Researcher: An arginine on one of the target's helices meets several loops of our nanobody at once. The target is a putative TetR family transcriptional regulator from Actinomycetes.

Target sequence: MGSAERLIASMQELLWERGYSGTSPRAVQEMADVGQGSMYHHFQGKADLAVAAEHLMGRELQTQINERLSSGQTTVDKIAAFLTIDEHVLRGCRLGRLVQDTEVASNDELRAPIQTMFVWIQQNIASTLEDGRSNGEIRPDANIEALAATILAVRQGAYVLARAAQSEEPFRKAADGLIEMLTHGVCV

Starting nanobody: QVQLQESGGGLVQAGGSLRVSCAASGRGEIHYDIAWFRQAPGKEREFLAAMITFDKTVYGDSVRGRFTISRDYAKNSVDLQLDGLRPEDTAVYYCAAILIGHFSEDPEKYLYWGQGTQVTVSS

Here is the predicted structure of the unmutated complex.
């Protein structure tokens, strides 16, 4: 891998570990084994590199989410696979945790890739639910967009609860609760 | 380190269609977005379309509605479907790679280029 690629990968890891505000350009350079001159050859600064890292996070999450939403036979199975506890639950959601950083939330350039990914996730959950409605698995009068937003919101909140408890159990409970609500309230 | 290879060019009659494919390989390819450009004889490279993160697509004004960019996950390729071809679409078609999140229509921003595939549209 070239230096640009190592810098992006290192920034991605440090953003997840330390957040945007907690990550210095020097720390990224050291982890990537890249000199200062080479870094600024590829990137205009910390924010520019972080945007690239956010896009890479999104690409990797997109692959994982597509796999989860395509698994299983029923719509509820697919949503349950999306809600399944991540091995790294206590580190938090890569994008959800990052947007809680004040510097990220207040900078449109840093915030925009995160928002784009959240829209993409909601659209793919909605598409999964719409296929279920077309197949007769979901009530015809279900509010698909609201359900998709709710499913994502529950997953984001579940990360917060798990971190506060220092345990994956609240994450699993929230997912189980949502599955039960979907099964008995939304499925035909 | 990233290598790009175009395929699918050829000769076609006006009004016809072709599909060109860009296969990306090599270490670090996941760090790049793919765009298609073309270069007609005596002209500068022209941006046609890009496939960027989250399956978002961007199209140049001259080809909007006629060309469709897509990703083929099985082949690990970014394809451009060329419909309604006209003699003025005759050019060498290039795929190019730009750092993820750094989309631009400016060919000078692209780090890796394929060899190009010739598309010729006869009248």
């Amino acid at each position: 891998m070239g230096s640009a690629e190592r810098l992006i990968a290192s920034m991605q890891e440090l953003l997840w570990e330390r957040g945007y505000s907690g990550t210095s350009p020097r720390a990224v350079q050291e982890m990537a084994d890249v000199g200062q001159g080479s870094m600024y050859h590829h990137f205009q600064g910390k924010a520019d590199l972080a945007v690239a890292a956010e896009h890479l996070m999104g690409r990797e999450l997109q692959t994982q989410i597509n796999e989860r939403l395509s698994s299983g036979q029923t719509t509820v199975d697919k949503i349950a696979a999306f809600l399944t506890i991540d091995e790294h639950v206590l580190r938090g959601c890569r994008l959800g945790r990052l947007v809680q950083d004040t510097e990220v939330a207040s900078n449109d350039e840093l915030r925009a890739p995160i928002q784009t990914m959240f829209v993409w996730i909601q659209q793919n959950i909605a598409s999964t639910l719409e296929d279920g409605r077309s197949n007769g698995e979901i009530r015809p009068d279900a509010n698909i967009e609201a359900l998709a937003a709710t499913i994502l919101a529950v997953r984001q909140g579940a990360y917060v609860l798990a971190r506060a408890a220092q345990s994956e159990e609240p994450f699993r409970k929230a997912a189980d609760g949502l599955i039960e609500m979907l099964t008995h309230g939304v499925c035909v | 380190q990233v290598q790009l290879q175009e395929s699918g060019g050829g000769l076609v009659q006006a009004g016809g269609s072709l599909r060109v494919s860009c296969a990306a390989s090599g270490r670090g390819e996941i760090h790049y977005d793919i765009a298609w450009f073309r270069q007609a004889p005596g002209k500068e490279r022209e941006f046609l379309a890009a496939m960027i993160t989250f399956d978002k697509t961007v199209y140049g004004d001259s080809v909007r509605g006629r060309f469709t960019i897509s990703r083929d996950y099985a082949k690990n390729s970014v394809d451009l479907q060329l419909d309604g071809l006209r003699p003025e679409d005759t050019a060498v078609y290039y795929c190019a790679a730009i750092l993820i999140g750094h989309f631009s229509e400016d060919p000078e921003k692209y780090l890796y280029w394929g060899q190009g595939t010739q598309v010729t549209v006869s009248s």

How do they fit together?

Modeller: The structures are computed, and every outcome comes from comparing predicted interfaces, so nothing here is measured. That arginine, target Arg59, forms a salt bridge with binder Asp33 in CDR1, a loop that also reaches target Glu5 and Ile8. CDR2 lies against target His55 and a patch around Met117, while CDR3 covers target Phe43, Asp48 and Ala52.

Researcher: What does L99Y do in the binder's CDR3?

Modeller: Predicted affinity is about the same, so the starting design remains the running best. Leucine rests against target Ala4 and Phe43. Tyrosine keeps those contacts and adds a hydrogen bond to target His42, with no evident benefit.

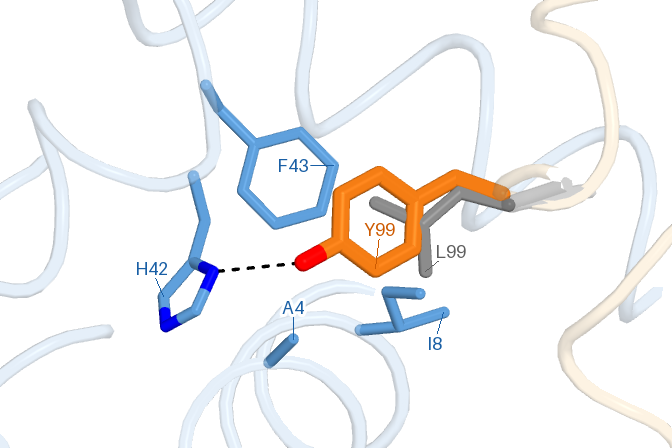
L99Y is shown with the old side chain gray, the new one orange, and target Ala4, Ile8, His42 and Phe43 blue. The close-ups each come from a single predicted structure, whose polar contacts are dashed; some don't hold up in repeat predictions, and the text doesn't count them.

Researcher: And G101D, in the same loop?

Modeller: Computed binding is essentially unchanged, and glycine stays. Glycine only grazes target Val51 and His55, whereas aspartate meets Ala52 and hydrogen-bonds to His55. Binder Thr53 loses its own bond to that histidine, so gain and loss may cancel.

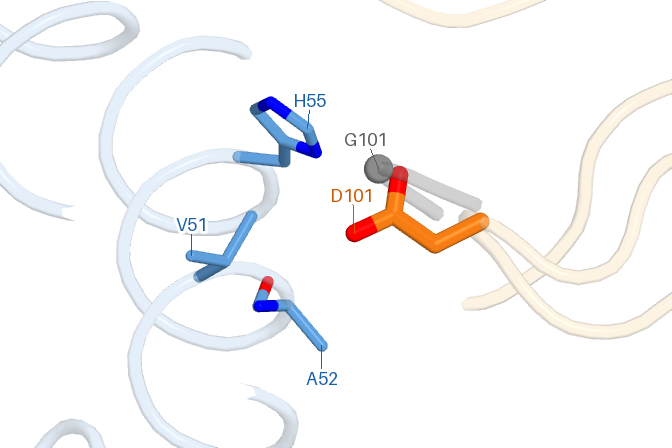
G101D is shown beside target Val51, Ala52 and His55.

Researcher: What about L99D?

Modeller: Predicted affinity falls sharply. The mutant cannot be placed reliably, so its contacts are unknown. Since leucine and tyrosine both serve beside target Ala4 and Phe43, a short, charged side chain probably suits that nonpolar surface badly.

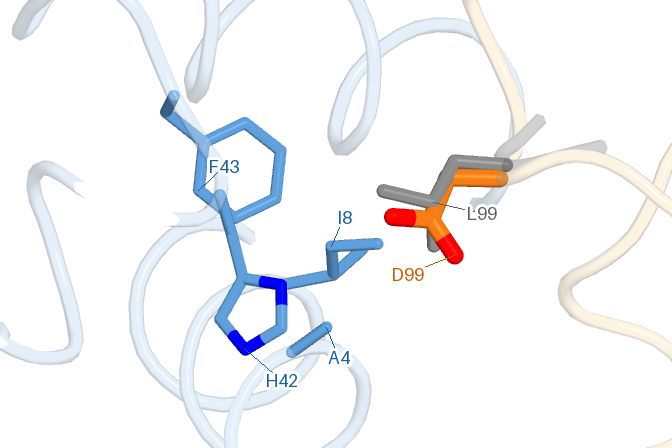
L99D is overlaid on the earlier pose, near target Ala4 and Phe43.

Researcher: Suppose F54Q in CDR2 comes with H102Y in CDR3?

Modeller: That is a far poorer predicted binder, with no dependable placement. In the running best, Phe54 lies against target Gly58, Thr116, Met117 and Trp120, while binder His102 touches target Phe43 and hydrogen-bonds to Asp48. Disturbing either set could be responsible.

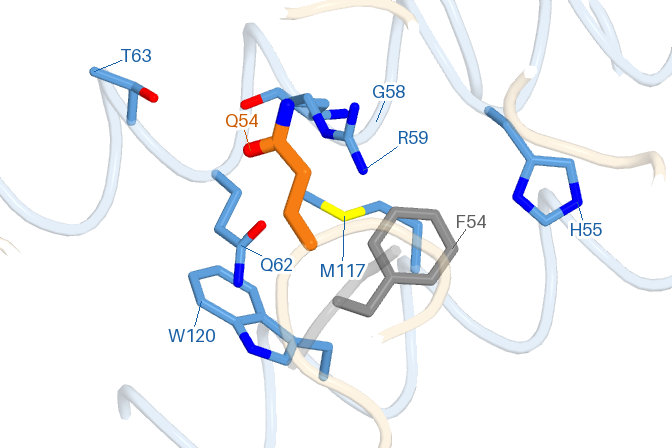
F54Q is overlaid on the earlier pose, near target Gly58, Met117 and Trp120.

Researcher: How does F54D fare with Y112R in CDR3?

Modeller: Computed binding goes down steeply, and the binding geometry is uncertain. Binder Tyr112 only brushes target Glu5, so I suspect the charge replacing phenylalanine on a largely nonpolar patch, though the two mutations are not separated.

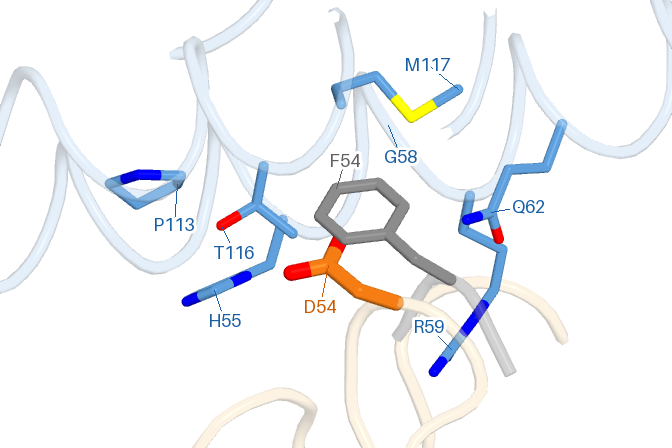
F54D is shown with target Gly58, Pro113, Thr116 and Met117.

Researcher: What happens with T53S in CDR2 plus G101R?

Modeller: Predicted affinity decreases. Arginine, reaching where glycine cannot, forms salt bridges with target Asp48 and Glu109. But binder His102 loses its hold on target Phe43 and Asp48, and serine lacks threonine's hydrogen bond to target His55. The new charge pairs apparently fail to repay those losses.

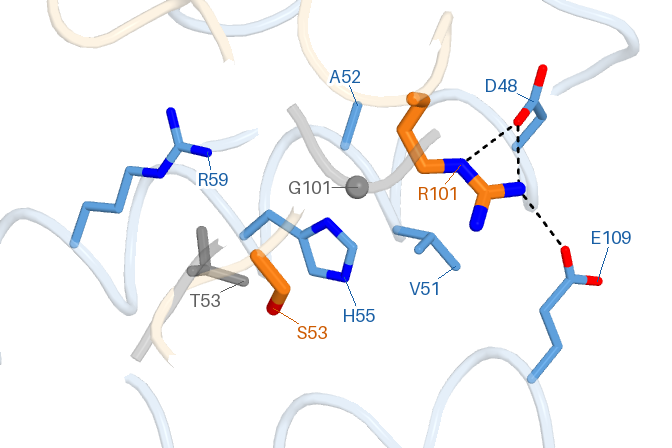
G101R and T53S are shown with target Asp48, His55, Arg59 and Glu109.

Researcher: And F54Y together with I100A in CDR3?

Modeller: Predicted affinity falls a long way, leaving no trustworthy pose. Binder Ile100 normally nestles among target Ala52, His55, Leu56 and Arg59, a space alanine is unlikely to fill. Tyrosine also brings a hydroxyl to the patch around target Met117, and either change could be costly.

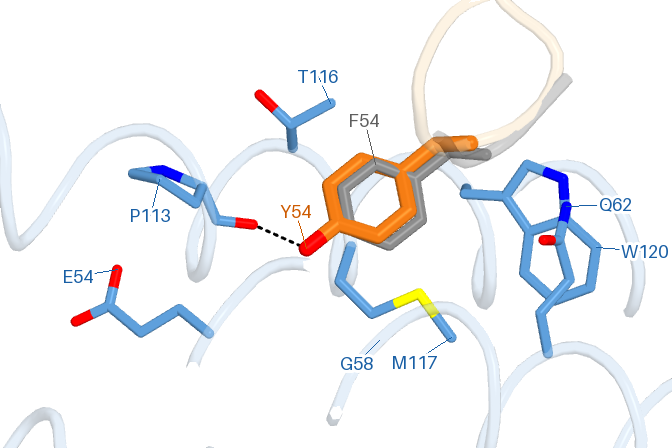
F54Y is shown with target Pro113, Thr116, Met117 and Trp120.

Researcher: What about the CDR2 neighbours F54N and D55S?

Modeller: This mutant is a much poorer predicted binder, and its position on the target is unresolved. Binder Asp55 has only glancing contact with target Gln62 and Trp120, so trading the phenyl ring for a small polar amide seems the likelier cause.

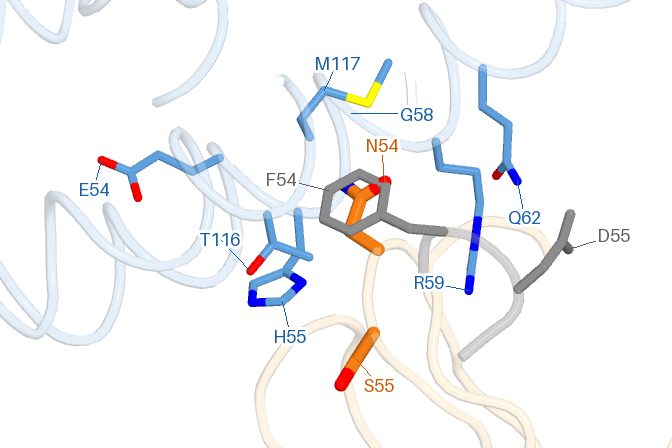
F54N and D55S are overlaid on the earlier pose, near target Gly58, Gln62 and Met117.

Researcher: How does T53I do with L99F?

Modeller: Computed binding goes far down, and no pose is convincing. Isoleucine cannot make threonine's side-chain hydrogen bond to target His55. Because tyrosine is tolerated at binder position 99, I suspect T53I more than the new ring there, but neither is tested alone.

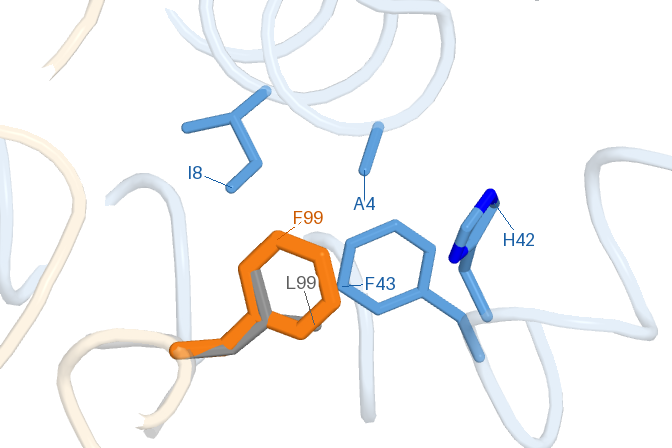
L99F is shown with target Ala4, Ile8, His42 and Phe43.

Researcher: And Y32T in CDR1, combined with F54N?

Modeller: Predicted affinity decreases greatly, and the new contacts cannot be read reliably. Binder Tyr32 lies against target Glu5 and hydrogen-bonds to it, which threonine may be too short to do. Asparagine also removes the ring from the target's Met117 patch, so the blame cannot be divided.

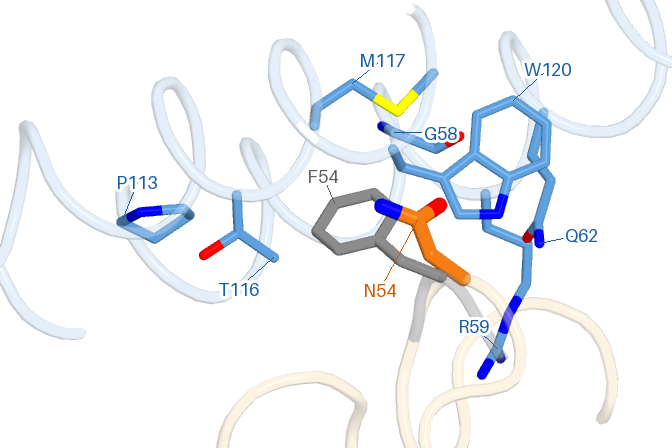
F54N is overlaid on the earlier pose, near target Thr116, Met117 and Trp120.

Researcher: What comes of D33N in CDR1 with F54L?

Modeller: It is a poorer predicted binder, so the starting design is still the running best. The salt bridge to target Arg59 becomes a hydrogen bond from a neutral amide. Leucine keeps target Gly58, Thr116 and Met117 and gains Gln62, but loses Trp120. Both the missing charge and the smaller side chain may contribute.

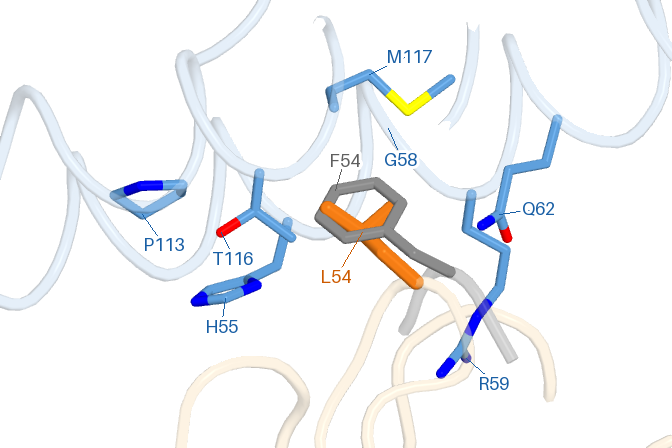
F54L is shown with target Gly58, Gln62, Thr116 and Met117.

Researcher: What about I30D in CDR1 with G101A?

Modeller: Predicted affinity rises, and both mutations enter the running best. Alanine settles against target His55, which glycine hardly reaches, and binder Phe54 gains target Pro113. Aspartate keeps the backbone hydrogen bond to target Arg59, but gives up isoleucine's contact with Leu56 and sits near the like-charged Glu60. Alanine's added methyl therefore looks the more plausible help, although no mutant isolates it.

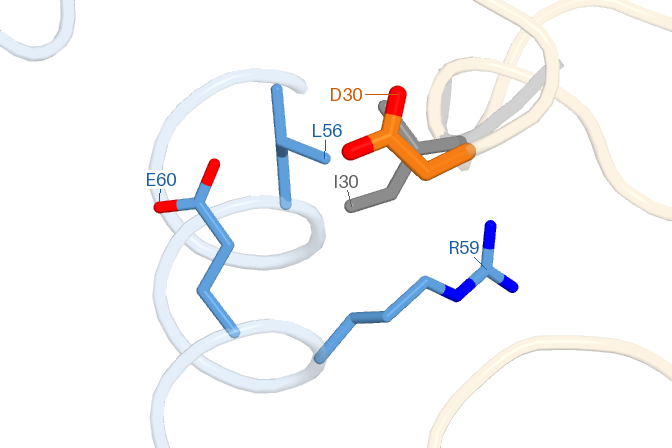
I30D is shown with target Leu56, Arg59 and Glu60.

Researcher: From there, what do G28S in CDR1 and F54I do?

Modeller: Computed binding goes down, and neither is kept. Serine meets target Glu5 more closely than glycine does. Isoleucine holds target Thr116 and Met117, exchanging phenylalanine's His55 and Pro113 contacts for Gly58, Gln62 and Trp120. Binder His102 shifts its hydrogen bond from target Asp48 to the His42 backbone. These trades do not clearly explain the decline.

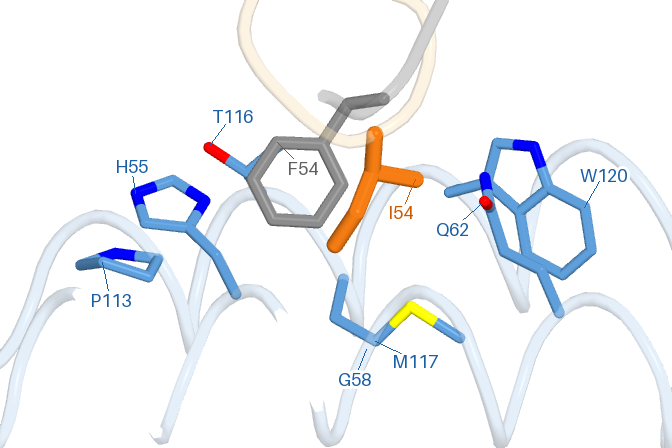
F54I is shown with target Gly58, Gln62, Met117 and Trp120.

Researcher: And H31F, in CDR1?

Modeller: Predicted affinity increases, making this the running best. Histidine touches target Glu5, Ile8 and Leu56 and hydrogen-bonds to the Glu5 backbone. Phenylalanine forfeits that bond but keeps those neighbours and extends to Met1 and Ala9. Binder Asp30 also no longer sits close to target Glu60. This lone mutation earns the credit, probably because a hydrophobic ring better covers the mostly nonpolar surface.

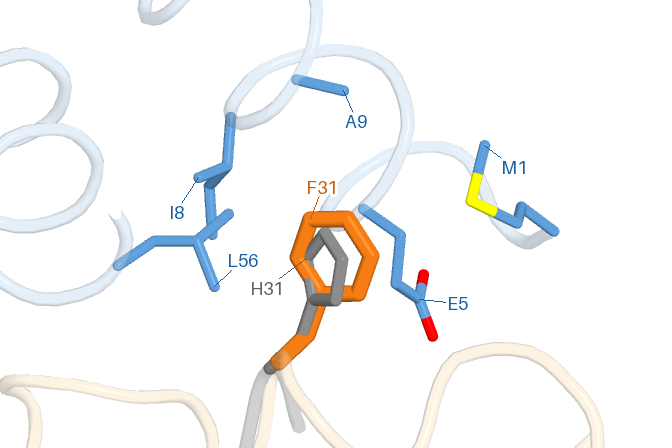
H31F is shown with target Met1, Glu5, Ile8, Ala9 and Leu56.

Researcher: How about D30E with F31L?

Modeller: The pair makes a poorer predicted binder and is dropped. Glutamate keeps the backbone bond to target Arg59 and adds contact with Leu56, but leucine misses target Met1 and Ala9, which phenylalanine reaches. Binder His102 also loses its bond to target Asp48. Reduced coverage may matter, though glutamate's part is unknown.

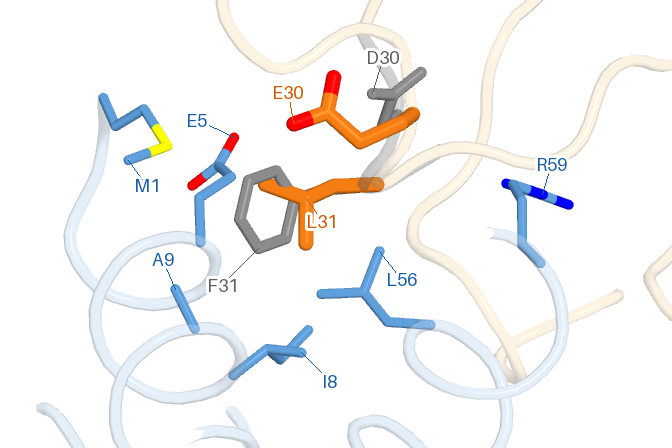
F31L and D30E are shown with target Met1, Ile8, Ala9, Leu56 and Arg59.

Researcher: What does F54K do?

Modeller: Predicted affinity falls steeply, so phenylalanine stays. Its ring lies against target His55, Gly58, Pro113, Thr116 and Met117, whereas lysine merely skims Gln62. Binder Thr53 loses its hydrogen bond to target His55 as well. This isolates position 54, and suggests that a flexible, charged chain cannot replace the ring's packing.

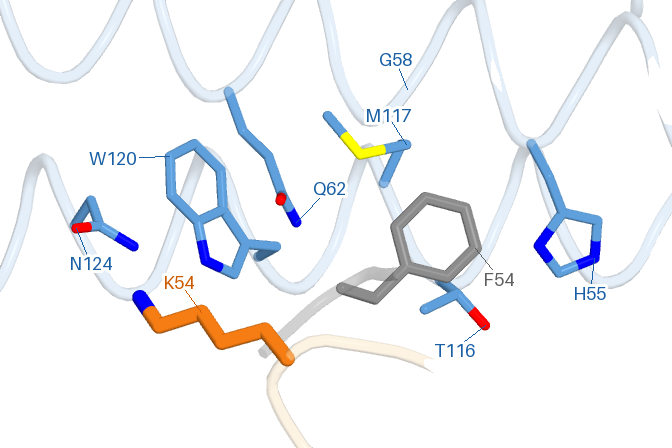
F54K is shown with target His55, Gly58, Gln62 and Met117.

Researcher: And F31D with Y32F?

Modeller: Computed binding goes down heavily, and the running best stands. Aspartate abandons the ring's nonpolar contacts and puts a negative charge beside target Glu5. Binder Phe32 retains the backbone bond to target Arg59 but, lacking tyrosine's hydroxyl, cannot hydrogen-bond to Glu5. Both changes plausibly hurt.

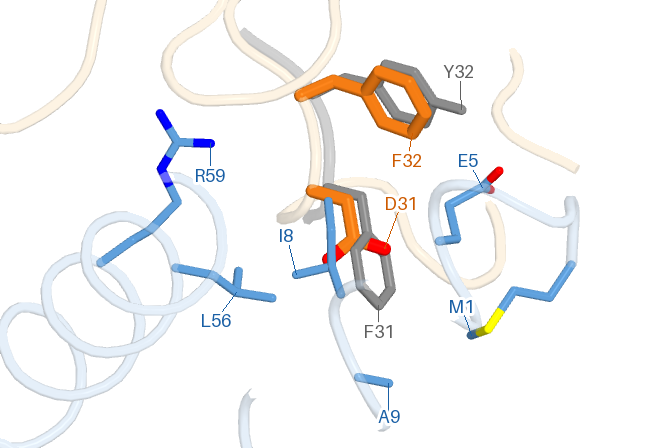
F31D and Y32F are shown with target Glu5, Ile8, Leu56 and Arg59.

Researcher: Which design is best overall?

Modeller: The one carrying I30D, H31F and G101A. It is a far better predicted binder than the start, with a confidently modelled interface.

Its sequence: QVQLQESGGGLVQAGGSLRVSCAASGRGEDFYDIAWFRQAPGKEREFLAAMITFDKTVYGDSVRGRFTISRDYAKNSVDLQLDGLRPEDTAVYYCAAILIAHFSEDPEKYLYWGQGTQVTVSS

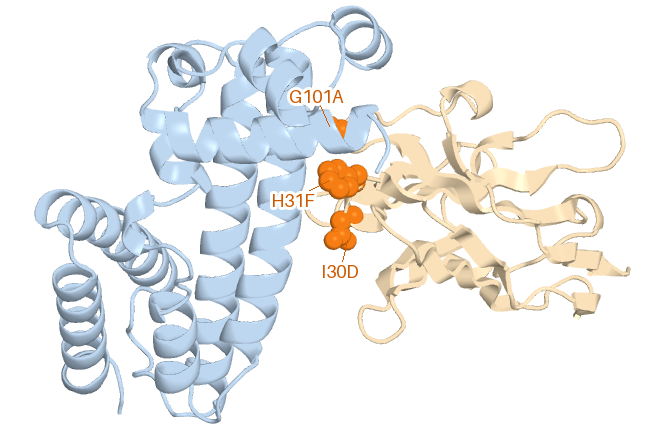
The whole final complex is shown with the target pale blue, the binder pale orange, and the I30D, H31F and G101A side chains as orange spheres.

Researcher: So what does this target want from a binder?

Modeller: The predictions favor phenylalanine on two largely nonpolar patches: binder position 54 against target Pro113, Thr116 and Met117, and binder position 31 against target Ile8, Ala9 and Leu56. Mutants with aliphatic replacements there fare worse, and those with charged ones far worse, although most carry a second mutation.

Around the rings, the favored design pairs binder Asp33 with target Arg59, Tyr32 with target Glu5, Thr53 with target His55, and His102 with target Asp48, while binder Ile100 supplies nonpolar bulk. Support for each comes only from paired mutations. Binder position 99 accepts leucine or tyrosine but not aspartate, and a small alanine at 101 is favored, at least alongside Asp30.

The predictions argue against putting charge on the nonpolar patches, shrinking the side chains that cover them, or gaining a new polar contact at the expense of an existing one.